Engineer: The target is a DUF721 domain-containing protein from Gammaproteobacteria.

Target sequence: MRTNRTPPRRSRPETLGSALGDLSEQARDQVALAKLLRESLQPGLRAGFAGSDLDPGGTLTVFAAAPEWAARLRFEAGNMEQAAGNGGWPVRRVRIRLAL

Starting minibinder: SRRRRRRYRAAIRALRRILRLKKTPIGGYYRRKLLRTIRRAEKEANGPQRRFFRILYRLVKRNPRFSPGEAAEIIDLMFMIVEEAKQ

Modelled complex:
């Protein structure tokens, strides 16, 4: 453990093992959110959902499988934001991007 | 592609078997092989999975040696990310 001469950064993991555990937890959390979002969509839109990523600032990026799917998913942004919030993920804004 | 994804999964499985047999810290050749495998997986991943592989790459690169247990955790995480890249 470092002394009370602490640098301001608390995000630096002490070991590779703890960093791997943190990354695994974050990955599982994002996968759970993606599943919830996909399930919140009408069945006809699910094929266009290629994933999601929620950053620490509250920006939810939803990845569309193709440009025509992106246009349709934009109409669902409010519904996805609400579904995420109901699941315990605080979303401040939603943006749609192409998966690549 | 689907064919490339199957090849990466096979390569990851083969690497996992080798690393599980190691009794000493992982470094040098096998660490470099792991780094290349992570980089390839990142290039084949979709947007969200790409971020996780990028972070994983940096973690492995910062550690010139790691235990066989840590190597197994890295491989298991790669499988989780690849399996959740979806159908």
């Amino acid at each position: 453990m470092r002394t009370n001469r602490t640098p301001p950064r608390r995000s630096r993991p002490e070991t590779l093992g703890s960093a791997l555990g943190d990354l695994s937890e974050q990955a599982r959390d994002q996968v759970a959110l993606a599943k919830l979002l996909r399930e919140s969509l009408q069945p006809g839109l699910r094929a266009g959902f290629a994933g999601s990523d929620l950053d620490p600032g509250g920006t939810l990026t939803v990845f569309a499988a193709a440009p025509e799917w992106a246009a349709r998913l934009r109409f669902e942004a409010g519904n996805m934001e609400q579904a995420a919030g109901n699941g315990g993920w605080p979303v401040r804004r939603v943006r749609i991007r192409l998966a690549l | 592609s689907r064919r490339r994804r199957r090849r990466y999964r096979a390569a990851i499985r083969a690497l996992r078997r080798i690393l599980r047999l190691k009794k000493t810290p992982i470094g040098g050749y096998y660490r470099r092989k792991l780094l290349r495998t992570i980089r390839r997986a990142e290039k084949e991943a979709n947007g969200p999975q790409r971020r996780f592989f990028r972070i994983l790459y940096r973690l492995v690169k910062r550690n010139p040696r790691f235990s066989p247990g840590e190597a197994a955790e890295i491989i298991d995480l790669m499988f989780m990310i690849v399996e959740e890249a979806k159908q």

Analyst: Every structure and outcome here is a computed prediction, with no experimental check behind it.

Engineer: What does p.Met80Leu do in the binder's fourth helix?

Analyst: Predicted affinity rises, and this variant becomes the working design. Methionine rests against target Ala27 and Arg28; leucine keeps both and also reaches Val31. Its branched, nonpolar side chain probably fits this stretch of target helix more snugly.

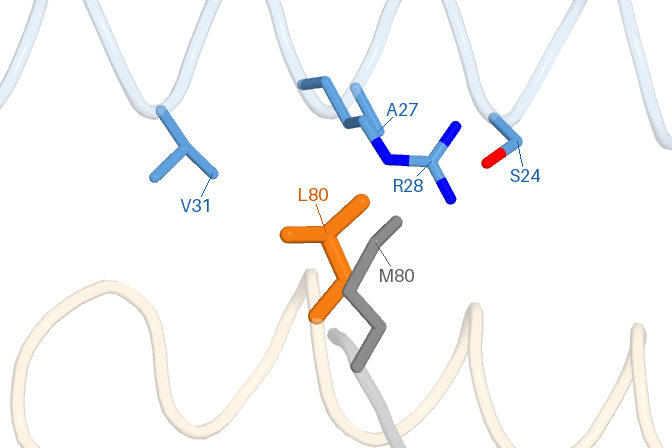
The p.Met80Leu site, with the old side chain gray, the new one orange, and target Ser24, Ala27, Arg28 and Val31 blue. These views use one predicted model apiece and draw its polar contacts as dashes; some don't hold up in repeat predictions, and the text doesn't count them.

Engineer: And p.Arg51Met + p.Ile55Pro + p.Leu59Val, in the third helix?

Analyst: It is predicted to bind far worse and is dropped. Binder Met51 cannot keep the salt bridge to target Asp53. Binder Pro55 still meets target Leu23, and Val59 adds target Leu16 to Ala19, but the pose shifts. Binder Asn46 loses its hydrogen bond to the target's Ala50 backbone, and binder Phe52 leaves target Leu23. A mid-helix proline may distort the binding face, though its effect is not isolated.

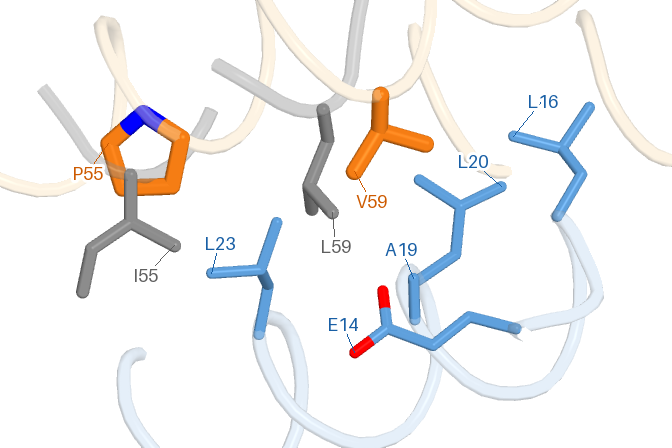
Mutations p.Leu59Val and p.Ile55Pro, with target Leu16, Ala19, Leu20 and Leu23.

Engineer: How does p.Glu73His fare?

Analyst: Predicted affinity is about the same, so the working design stays. In the fourth helix, glutamate only grazes target Gly17 and Leu20, whereas histidine lies against Leu20 and hydrogen-bonds to Ser24. The closer contact brings no evident gain alone.

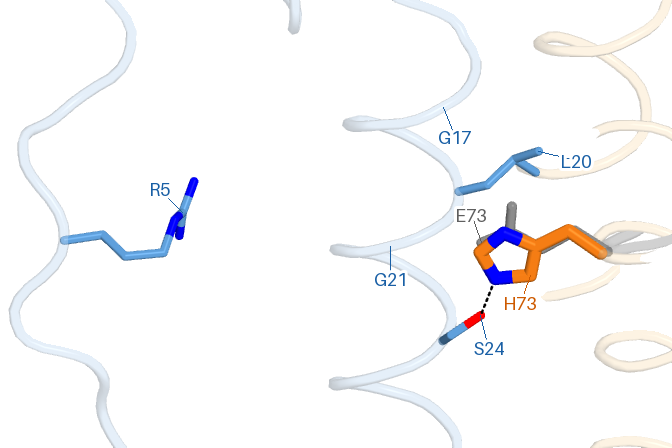
Mutation p.Glu73His beside target Gly17, Leu20, Gly21 and Ser24.

Engineer: What about p.Glu70Asn, a turn earlier?

Analyst: Predicted binding hardly changes, and the variant is set aside. Both side chains touch target Leu16, a contact that apparently does not need the negative charge.

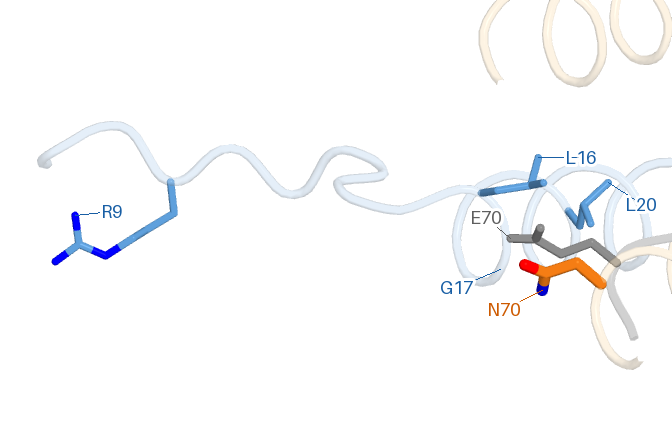
Mutation p.Glu70Asn beside target Arg9, Leu16, Gly17 and Leu20.

Engineer: And the combination p.Gly47Pro + p.Glu70Asn + p.Glu73His?

Analyst: It is predicted to bind far better, and all three mutations enter the working design. At the start of the binder's third helix, Gly47 merely brushes target Phe63, while proline sits against Phe63 and Ala99. Binder Pro48 gains target Gly51, Asn70 now spans target Leu16 and Leu20, and His73 again engages target Leu20 and Ser24.

Proline supplies a nonpolar ring and may steady the start of the helix. Since the other mutations are neutral singly, it probably matters, either alone or in cooperation with them.

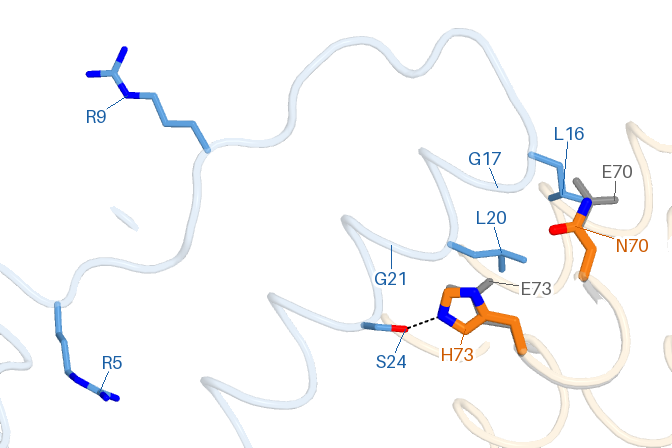
Mutations p.Glu70Asn and p.Glu73His, with target Leu16, Gly17, Leu20 and Ser24.

Engineer: What happens with p.Gly28Arg + p.Lys61Leu + p.Phe66Ile?

Analyst: Predicted affinity falls sharply, so none is kept. In the working design, loop residue Phe66 touches target Leu16, while binder Gly28, in another loop, and Lys61, in the third helix, have no lasting target contact. The variant cannot be placed reliably on the target, so contacts cannot explain the loss. Replacing a loop glycine might strain the binder's fold.

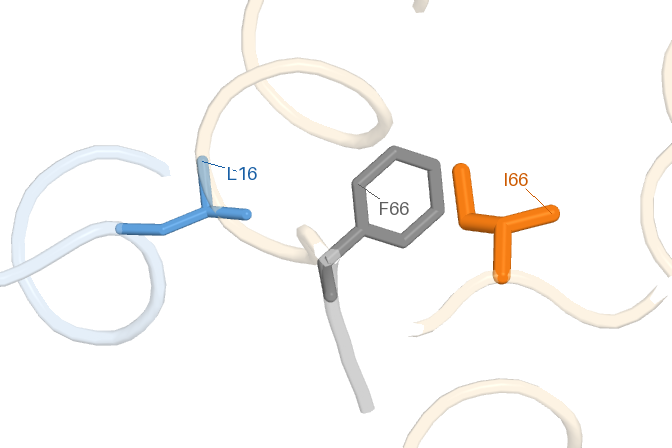
Mutation p.Phe66Ile near target Leu16, with the variant overlaid on the earlier design's pose.

Engineer: How about p.Arg51Pro + p.Phe66Ile + p.Leu77Ile?

Analyst: This is predicted to bind better and becomes the working design. Binder Pro51 gives up the salt bridge to target Asp53, Ile66 keeps target Leu16, and Ile77, in the fourth helix, trades target Leu23 for Leu20 while retaining Ser24.

Elsewhere, binder Asn46 settles against target Ala50, the binder's Pro48 backbone hydrogen-bonds to target Gln30, and binder Leu59 reaches target Leu16. Binder His73 loses its hydrogen bond to target Ser24. The new contacts may outweigh the lost ones, and proline may be easier to accommodate near the helix's start, but no single mutation can be credited.

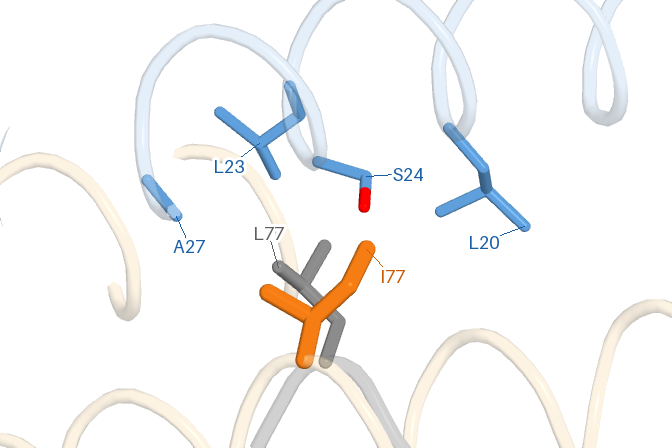
Mutation p.Leu77Ile among target Leu20, Leu23, Ser24 and Ala27.

Engineer: What does p.Arg4Ala + p.Arg5Leu + p.Ala10Arg do in the first helix?

Analyst: Predicted affinity stays level, and the mutations are not carried forward. These positions have no consistent target contact before or after. Binder Ile81 loses touch with target Ala27, at no apparent cost.

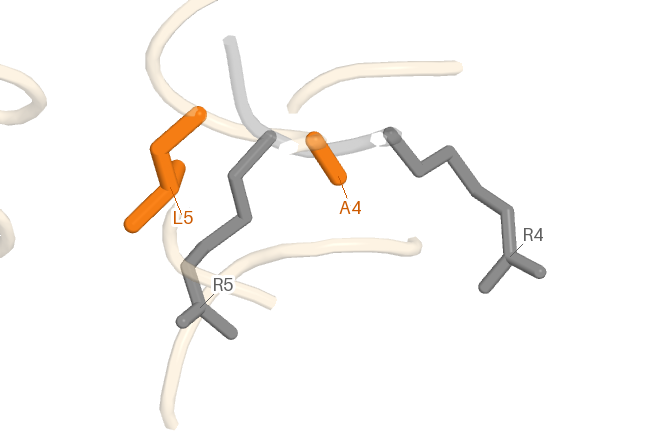
Mutations p.Arg4Ala and p.Arg5Leu, with no target residue near enough to draw.

Engineer: And p.Arg9Leu + p.Phe53Tyr + p.Glu83Lys?

Analyst: The variant is predicted to bind much worse and is discarded. These positions, in the first, third and fourth helices, do not steadily engage the target in either design, yet the binder adopts a different pose. Direct contacts do not explain this; an effect on the binder's own packing or charge distribution is possible.

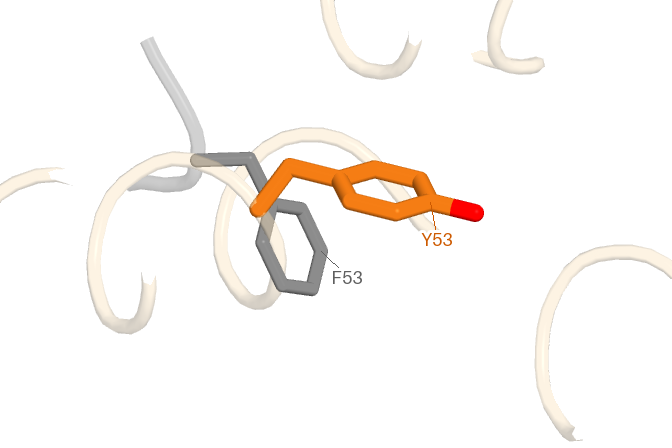
Mutation p.Phe53Tyr, with the old binder overlaid on the new pose and no target residue close enough to show.

Engineer: What comes of p.Phe52Leu + p.Ile55Ala + p.Ile81Leu?

Analyst: It is predicted to bind about as well, leaving the working design in place. Binder Leu52 keeps target Leu23, Ala27 and Gln30 but loses Gln26. Binder Ala55 still meets target Leu23, and Leu81 meets target Ala27, while binder Ile77 slips off target Leu20. This patch seems to tolerate other nonpolar side chains, even smaller ones.

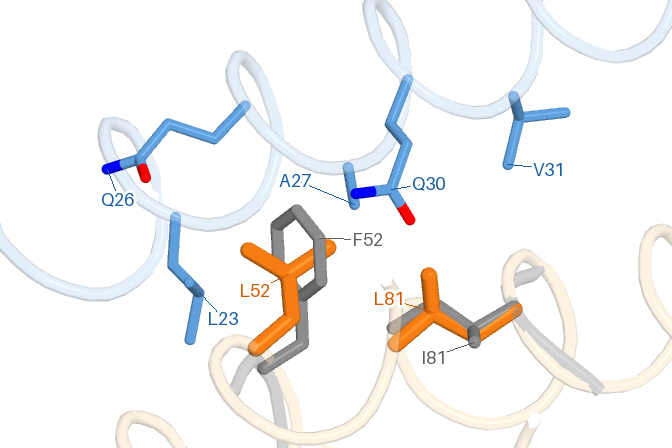
Mutations p.Phe52Leu and p.Ile81Leu, with target Leu23, Gln26, Ala27, Gln30 and Val31.

Engineer: How does p.Asn63His + p.Glu84Asp + p.Gln87Lys compare?

Analyst: Predicted affinity is essentially unchanged, and the variant is not adopted. In the binder's loop, His63 preserves the contact with target Leu16. In its fourth helix, the shorter Asp84 keeps target Val31 but loses Ala34 and the salt bridge to Arg38. The binder's terminal residue also lets go of target Arg38 on becoming lysine, so those contacts appear dispensable here.

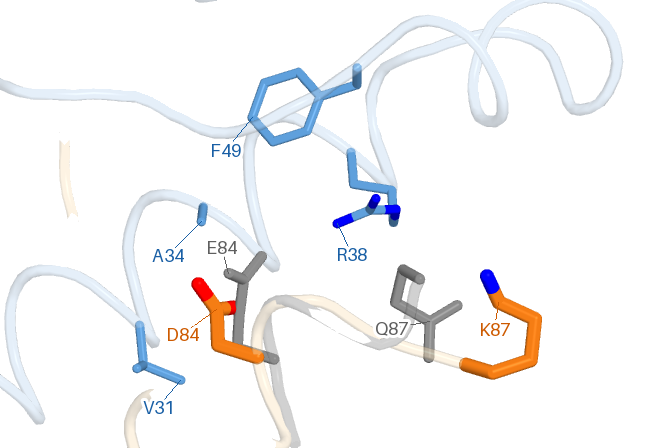
Mutations p.Glu84Asp and p.Gln87Lys, with target Val31, Ala34, Arg38 and Phe49.

Engineer: What about p.Arg50Leu + p.Asn70Phe + p.Ile77Leu?

Analyst: Predicted affinity falls steeply, and the working design stands. Binder Arg50, in the third helix, hydrogen-bonds to the backbone of target Leu100, which a leucine side chain cannot do. Binder Asn70 and Ile77 together cover target Leu16, Leu20 and Ser24. In the variant the pose changes, and all three positions disengage. Earlier working designs accommodate Leu77, so the lost hydrogen bond or the bulky Phe70 is a likelier cause.

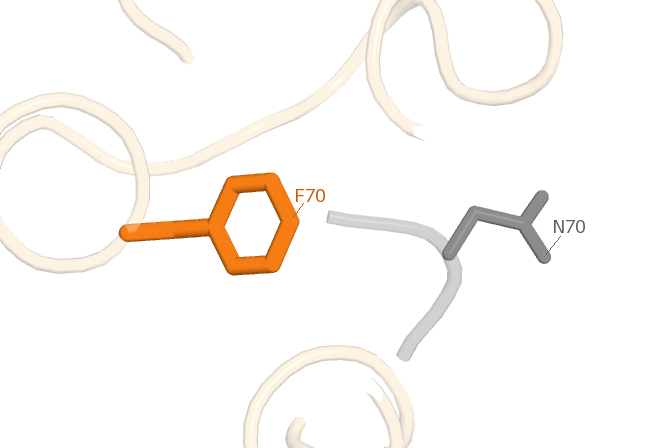
Mutation p.Asn70Phe, with the old binder superimposed on the new pose and no target residue within drawing range.

Engineer: And p.Gln49Glu + p.Phe52Tyr + p.Asn63Leu?

Analyst: It is predicted to bind far worse and is left behind. Beforehand, binder Gln49 skims target Gln30 and Gly51, Phe52 nestles among target Leu23, Gln26, Ala27 and Gln30, and binder Asn63 touches target Leu16. The variant sits differently, with none of these contacts. A hydroxyl at 52 or a charge at 49 could be costly to bury, although the mutations cannot be separated.

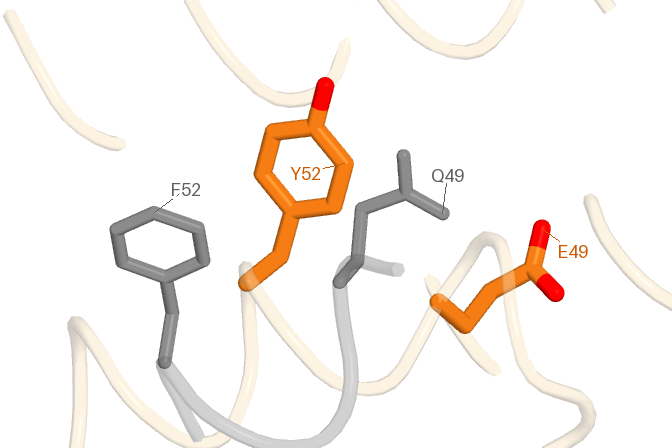
Mutations p.Phe52Tyr and p.Gln49Glu, with the old binder placed on the new pose and no target residue near enough to appear.

Engineer: What does p.Asn63Val + p.Glu84Arg + p.Gln87Asp give?

Analyst: A large fall in predicted affinity, so it is not kept. Binder Val63 retains target Leu16, but Asp87 leaves target Arg38. Binder Arg84 keeps target Val31, loses Ala34 and Arg38, and hydrogen-bonds to the target's Ser52 backbone. Meanwhile binder Asn46 detaches from target Ala50, and binder Pro48 loses its hydrogen bond to target Gln30. Because losing the salt bridge is tolerated earlier, the long, positive arginine may do harm by unsettling these other contacts.

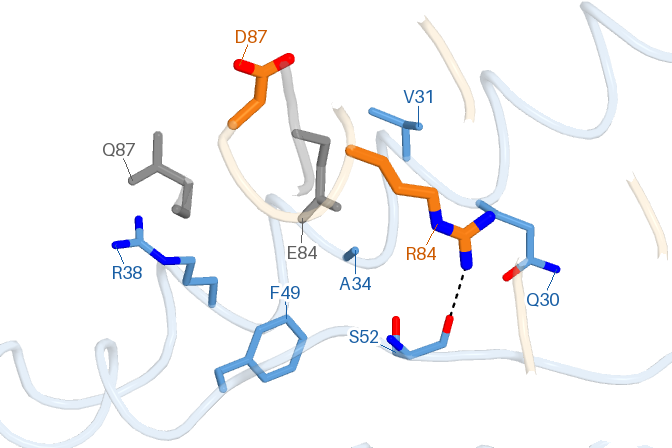
Mutations p.Glu84Arg and p.Gln87Asp, with target Gln30, Val31, Ala34, Arg38 and Ser52.

Engineer: How about p.Pro48Asp + p.Phe52Trp + p.Glu84Asp?

Analyst: This variant is predicted to bind much worse and is dropped. Binder Asp48 stays against target Gly51, Ser52 and Phe63, exchanging the hydrogen bond to target Gln30 for one to the Ser52 backbone. Binder Trp52 keeps phenylalanine's partners, and Asp84 again loses target Ala34 and Arg38. Binder Ile77 gains target Leu23, while binder Ile81 loses target Ala27.

These changes do not readily explain so large a loss. Asp84 appears in a neutral variant, so suspicion falls on the charge replacing rigid Pro48 or on tryptophan's bulk.

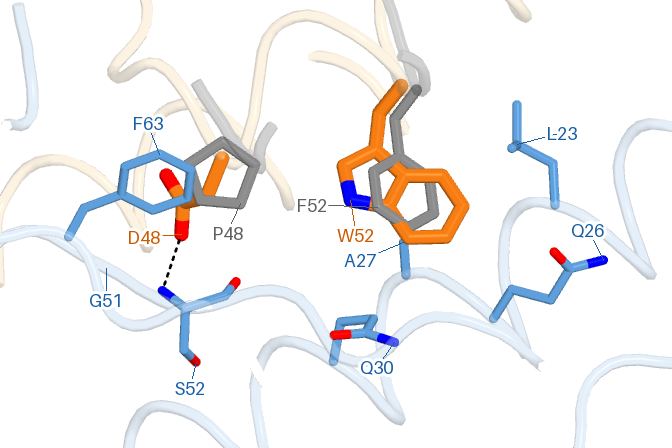
Mutations p.Pro48Asp and p.Phe52Trp, with target Leu23, Gln26, Ala27, Gln30, Gly51, Ser52 and Phe63.

Engineer: What does p.Arg5Leu do alone?

Analyst: Predicted binding holds steady, and the working design is unchanged. Neither side chain engages the target from this first-helix position.

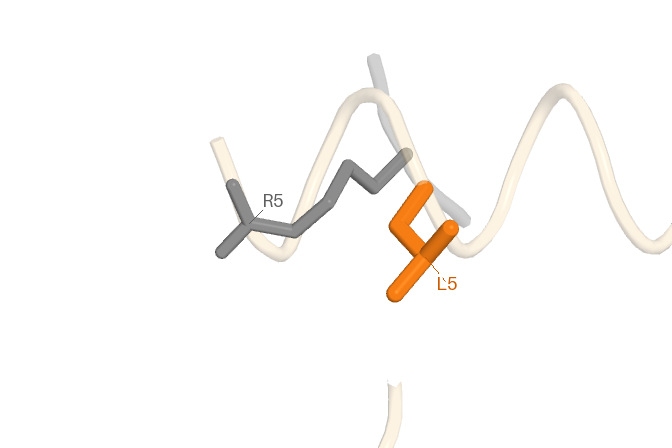
Mutation p.Arg5Leu, with no target residue close enough to draw.

Engineer: And p.Asn46Pro + p.Leu56Ile + p.Asn70Asp?

Analyst: Predicted affinity falls, so the variant is not retained. In the loop before the third helix, proline loses asparagine's hydrogen bond to the target's Ala50 backbone and scarcely reaches that residue. Binder Ile56 keeps target Leu23, and Asp70 keeps target Leu16 and Leu20. Proline's inability to donate a hydrogen bond is a plausible cause, though the other mutations may contribute.

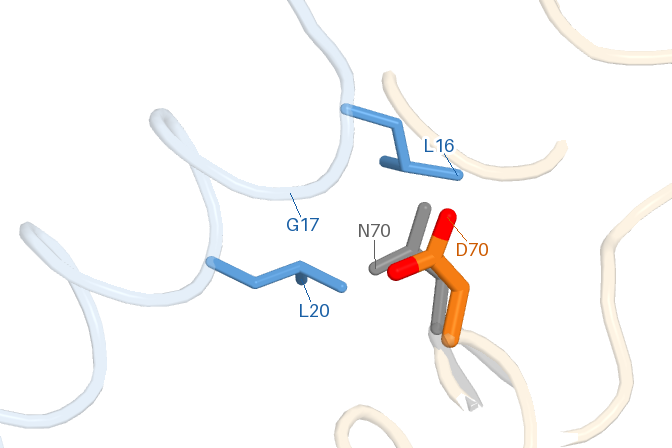
Mutation p.Asn70Asp beside target Leu16, Gly17 and Leu20.

Engineer: Which design comes out best overall?

Analyst: The one carrying p.Gly47Pro + p.Arg51Pro + p.Phe66Ile + p.Glu70Asn + p.Glu73His + p.Leu77Ile + p.Met80Leu. It is predicted to bind far better than the start, with a confidently modelled interface.

Its sequence: SRRRRRRYRAAIRALRRILRLKKTPIGGYYRRKLLRTIRRAEKEANPPQRPFFRILYRLVKRNPRISPGNAAHIIDIMFLIVEEAKQ

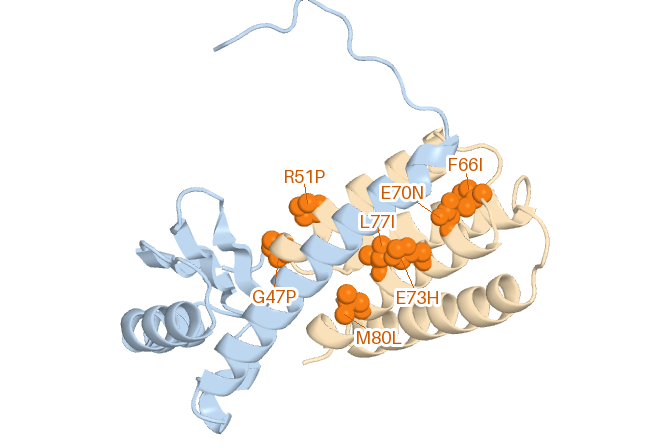
The whole final complex, with the target pale blue, the binder pale orange, and side chains that differ from the start as orange spheres.

Engineer: So what does this target want from a binder?

Analyst: The predictions favor a largely nonpolar face along the target's helical stretch from Leu16 to Val31. Binder Phe52, Ile55, Leu56, Leu59, Ile66, Ile74, Ile77, Leu80 and Ile81 supply it, with leucine preferred over methionine at 80 and some room for smaller side chains at 52 and 55. The binder's polar Asn63, Asn70 and His73 border target Leu16 and Leu20.

They also favor rigid binder prolines at 47 and 48 against target Phe63, flanked by hydrogen-bonding side chains, Asn46 and Arg50, that reach the target backbone at Ala50 and Leu100. Salt bridges to target Asp53 and Arg38 seem less important.

What to avoid is less certain, because every loss comes from combined mutations. The predictions caution against proline at binder positions 46 and 55, negative charge at 48 or 49, leucine at 50, tyrosine or tryptophan at 52, phenylalanine at 70 and arginine at 84, and against assuming that positions outside the interface are free to change.